User: The target is an RNA 2',3'-cyclic phosphodiesterase from Methanomicrobiales, possibly one domain of it: MVRAFVAIDLLPSLREAFSIVQEPLRQCSGRLSIVDPELLHITLKFLGELPAEQVVRVSGELKTLKFPPFSVSITGISANNPKDPRVIWAVVEDGGKTAALAEAVGSVIAPLGFSPETRPFRPHITIARVKEYHPDIPRAIAPFYSWNGGGMPVDRILLKKSTLTPQGSIYETLTEVPL

The starting design is a 94-residue minibinder: SEEEGKKIAQEYFEIGVKIALAFYNKINKLAKKGLITKEQLIKLFEDRKQFVIDTFKALGLPGLNEGLKKDLLRAIGDVFDDLVDEILMKYPWN

What is the site like?

Advisor: It spans strands and loops, mixing basic residues (R3, R31, R86, R119, R129, K131) with nonpolar surfaces at F46, V87, W89, L164 and P166. The binder meets it mainly through helices 1 and 3. Every structure and binding effect described here is computed, not measured.

User: What does Y24L+N25L do in helix 1?

Advisor: Predicted binding is essentially unchanged, so the starting design stays. Binder Y24 only grazes target R3 and F46, and N25 grazes target E49. The leucines keep just a faint touch on R3, so there seems little to lose here.

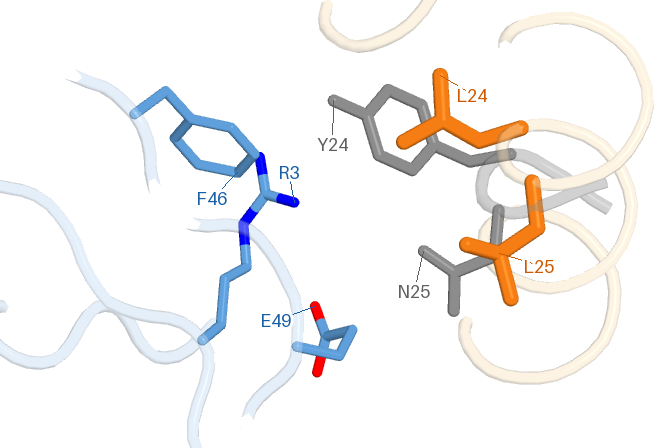
Y24L+N25L near target R3, F46 and E49, with old side chains gray, new ones orange and target residues blue. The close-ups each come from a single predicted structure, whose polar contacts are dashed; the discussion ignores those that don't recur across predictions.

User: And V17E, in the same helix?

Advisor: It is predicted to weaken binding and is dropped. The glutamate still lies against target L164 and gains a salt bridge to target R3, but binder E86 loses its own bridge to R3, and binder M89 its backbone hydrogen bond to target R119. The new charge may simply compete with E86 while suiting L164 less well than valine.

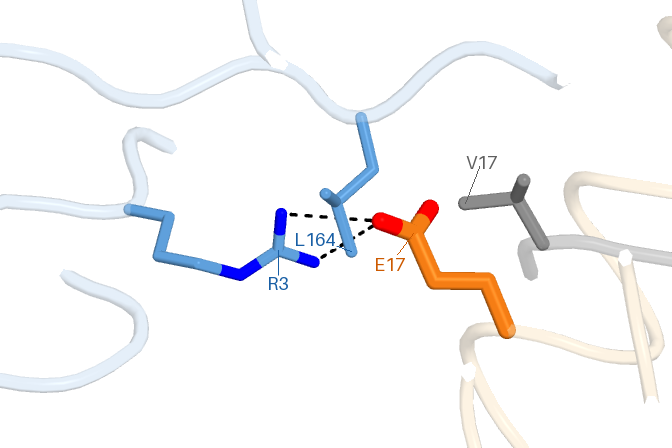
V17E with target R3 and L164.

User: What about D82N+K90R in helix 3?

Advisor: The pair ranks about level and is not kept. At binder position 82, a salt bridge to target K131 becomes a hydrogen bond. R90 rests on target F46, which the lysine only brushes, and binder Y91 settles against target R119. Losses and gains may cancel.

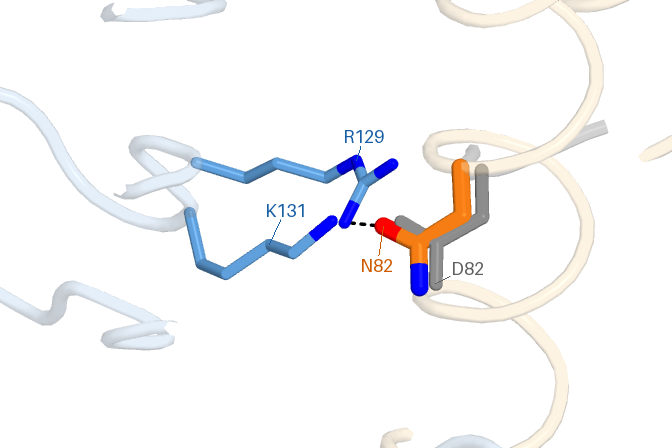
D82N with target R129 and K131.

User: How does N25E+D85N fare?

Advisor: It is expected to reduce affinity, so the starting design remains. In helix 3, N85 keeps contact with target V87 but gives up the aspartate's salt bridge to target R86. E25 finds no steady partner and may be repelled by target E49. Either edit could be responsible.

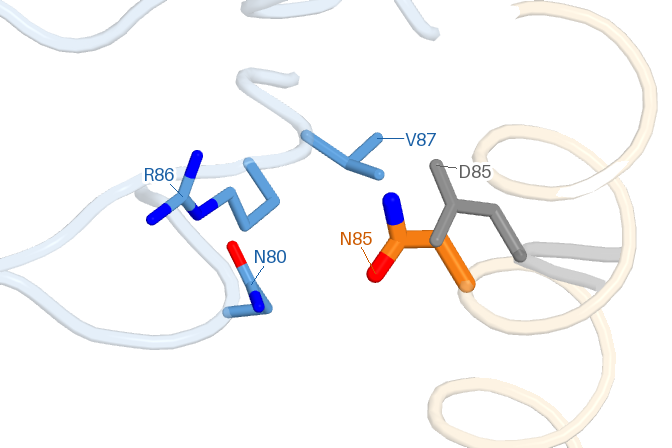
D85N with target N80, R86 and V87.

User: What happens with K90Q?

Advisor: It is predicted to strengthen binding and enters the working design. The lysine only skims target F46, E117 and R119, whereas Q90 makes a backbone hydrogen bond with R119, replacing that of binder M89. Binder L21 also reaches target L164, and N25 hydrogen-bonds to target E49. Removing a positive charge near an arginine plausibly helps.

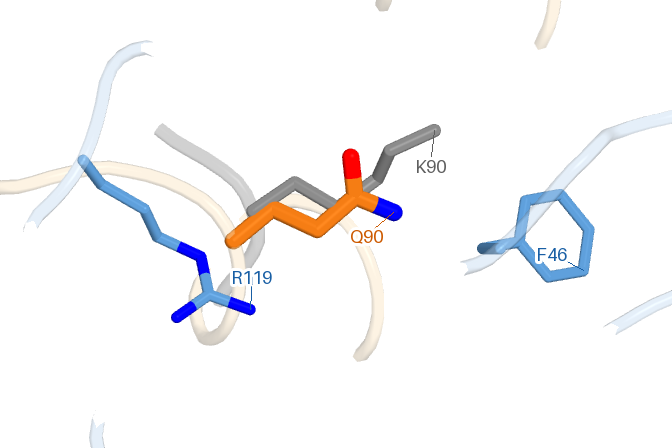
K90Q with target F46 and R119.

User: And F13Y+Y91G?

Advisor: This candidate ranks far lower and is discarded. In helix 1, Y13 hydrogen-bonds to the backbone of target T165 but loses the phenylalanine's contact with L164. Loop position 91 only brushes target R119, before and after. Binder L21 also leaves target R3, and the N25 bond to E49 disappears. This pair alone cannot show which edit matters.

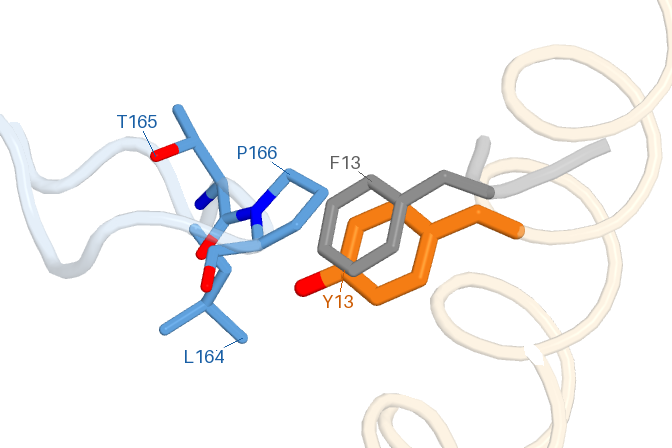
F13Y with target L164, T165 and P166.

User: What does A75V+M89Q do in helix 3?

Advisor: It is computed to be unfavorable and is left out. Valine meets target P166 as alanine does. Binder M89, however, nestles against target V87, W89 and H124, which Q89 hardly reaches. A polar amide probably suits that largely nonpolar patch poorly, though the valine may contribute.

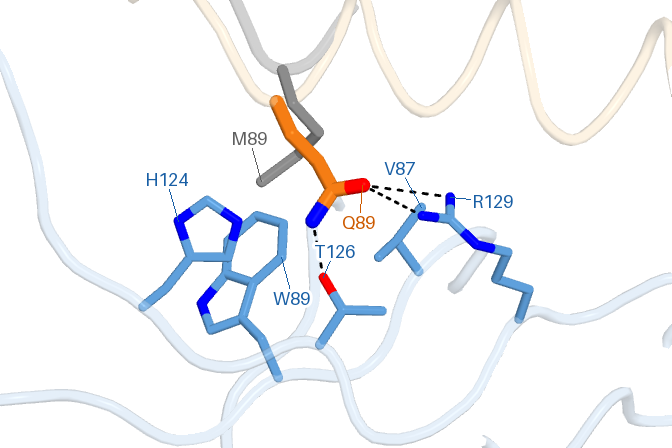
M89Q with target V87, W89, H124 and R129.

User: And F13Y by itself?

Advisor: It is predicted to diminish binding sharply, so phenylalanine stays. Tyrosine keeps the contacts with target L164, T165 and P166 and adds a hydrogen bond to the T165 backbone, while binder N25 loses its bond to target E49. These changes hardly explain so large a drop, though the hydroxyl may be costly to bury. This edit could account for the previous tyrosine candidate's result too.

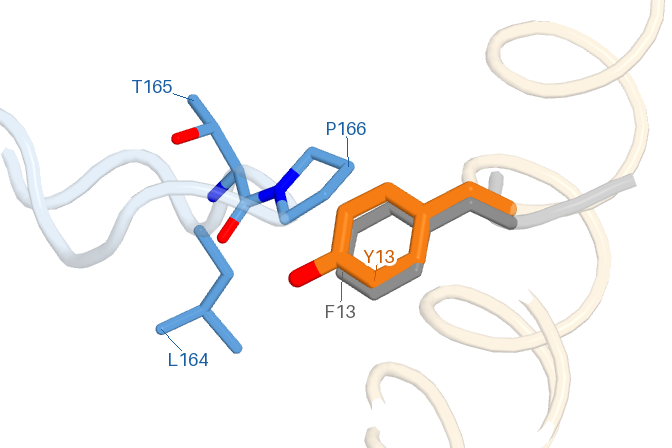
F13Y with target L164, T165 and P166.

User: What about V84Y in helix 3?

Advisor: It is expected to enhance affinity and joins K90Q in the working design. Valine scarcely reaches target R86, while tyrosine lies against it. Aromatic rings pair well with arginine's flat, charged end, which may outweigh binder M89 losing contact with target H124.

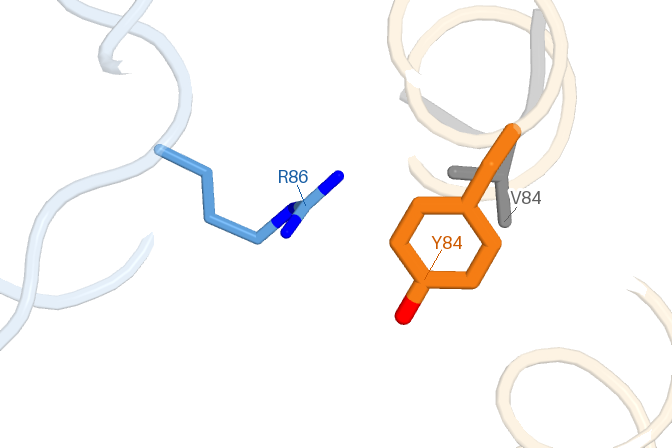
V84Y with target R86.

User: How does D82N do alone?

Advisor: It ranks lower, and the aspartate is retained. The salt bridge to target K131 again becomes a hydrogen bond, suggesting that the charge matters. K90R or the different background may have masked this cost earlier.

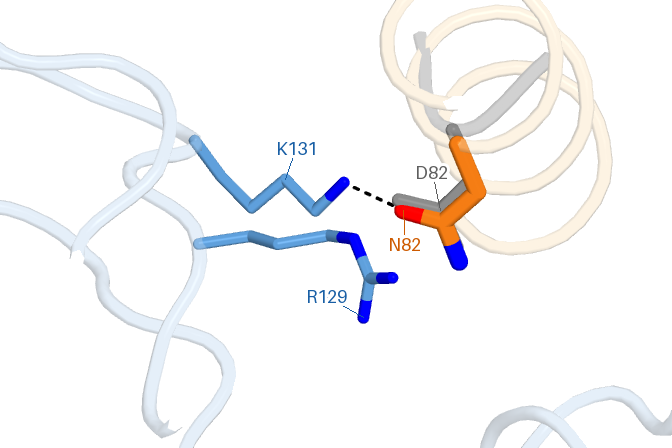
D82N with target R129 and K131.

User: And E86M+Y91L?

Advisor: The pair is computed to be strongly unfavorable and is not carried forward. In helix 3, M86 trades the salt bridge to target R3 for contact with F46, and L91 loses the light touch on target R119. The binder shifts: M89 regains target H124, but L21 leaves R3 and L164, and N25 leaves E49. The bridge may anchor the pose, although neither edit is isolated.

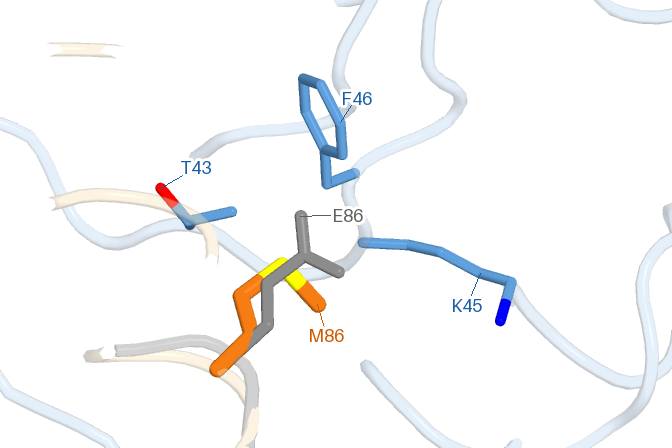
E86M near target T43, K45 and F46, with the old binder laid onto the new pose.

User: What does K38E+D85V do?

Advisor: It is predicted to boost binding, and both edits join the working design. E38, in helix 2, newly grazes target N80. V85 gives up the salt bridge to target R86 but keeps a nonpolar contact with V87. Binder I42 now meets R86, and backbone hydrogen bonds to target R119 come from binder A31 and K32 instead of Q90. A more negative helix 2 may suit this basic site, but the credit cannot be divided.

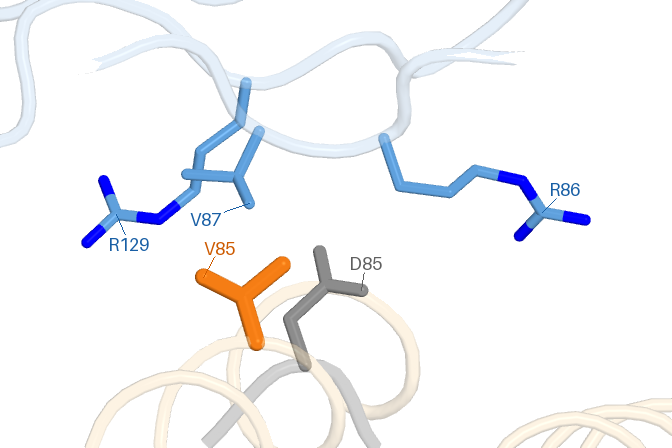
D85V with target R86, V87 and R129.

User: And V85S?

Advisor: No real change in affinity is expected, so valine stays. Serine swaps contact with target V87 for a hydrogen bond to R129, while binder L88 takes over at V87. Binder P92 engages target R119 and P120 as K32 lets go of R119. These exchanges seem to balance.

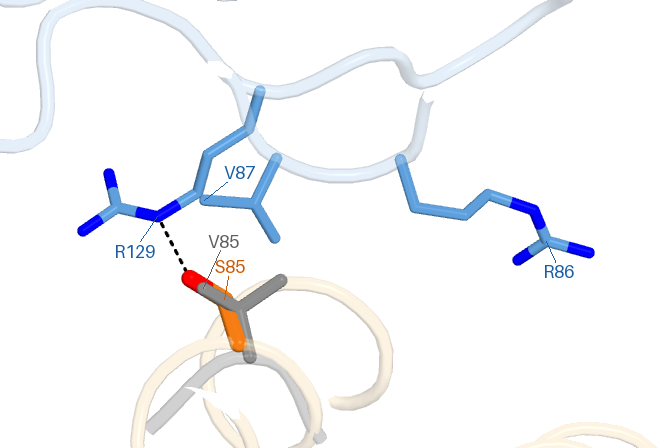
V85S with target R86, V87 and R129.

User: What about A75S?

Advisor: It ranks about the same and is not adopted. Serine still touches target P166 and hydrogen-bonds to its backbone, but binder R74 loses its bond there, so one apparently replaces the other.

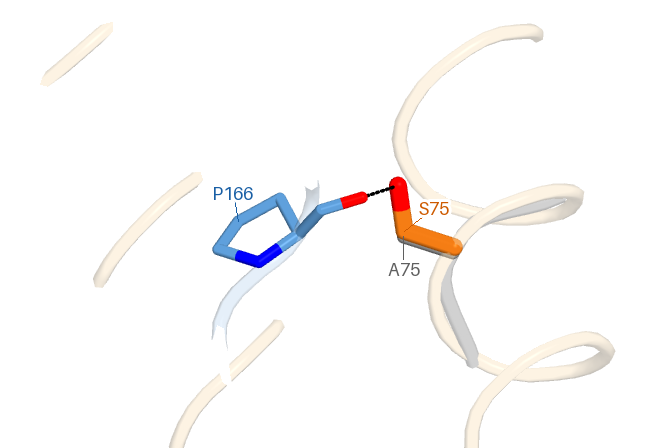
A75S with target P166.

User: And M89F?

Advisor: It is predicted to weaken binding, so methionine remains. Phenylalanine meets the same target residues, V87, W89 and H124, but binder K32 loses its backbone hydrogen bond to target R119. The rigid ring may fit less comfortably than a flexible chain.

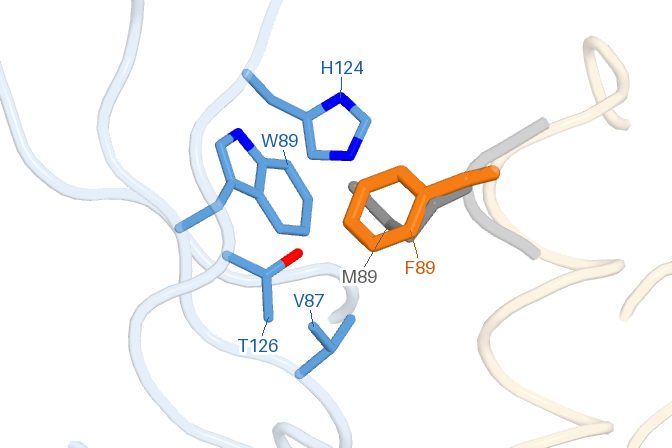
M89F with target V87, W89 and H124.

User: Which design comes out best overall?

Advisor: The one carrying K38E+V84Y+D85V+K90Q, which ranks far higher than the start and has a confidently predicted interface: SEEEGKKIAQEYFEIGVKIALAFYNKINKLAKKGLITEEQLIKLFEDRKQFVIDTFKALGLPGLNEGLKKDLLRAIGDVFDDLYVEILMQYPWN

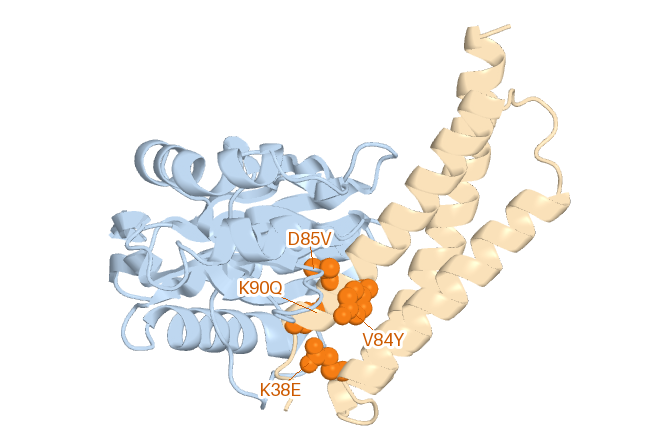
The final complex, with the target pale blue, the binder pale orange and side chains that differ from the start as orange spheres.

User: So what does this target want from a binder?

Advisor: The predictions favor nonpolar contacts alongside well-placed acids. Binder F13, V17 and L21 cover the target surface around L164, and flexible M89 fits against target V87, W89 and H124. Acidic binder residues meet the target's bases: D78 at R31, D82 at R129 and K131, and E86 at R3.

They also favor tyrosine at binder position 84, beside target R86, and neutral glutamine over lysine at 90. Position 85 accepts valine or serine in the presence of E38, and 75 accepts alanine or serine.

They disfavor tyrosine at 13 most clearly, along with glutamate at 17, asparagine at 82 and phenylalanine at 89. Glutamine at 89 and removal of the charge at 86 also look risky, though each appears only alongside another edit. A new hydrogen bond or salt bridge is no guarantee of better predicted binding, especially when it displaces an existing one.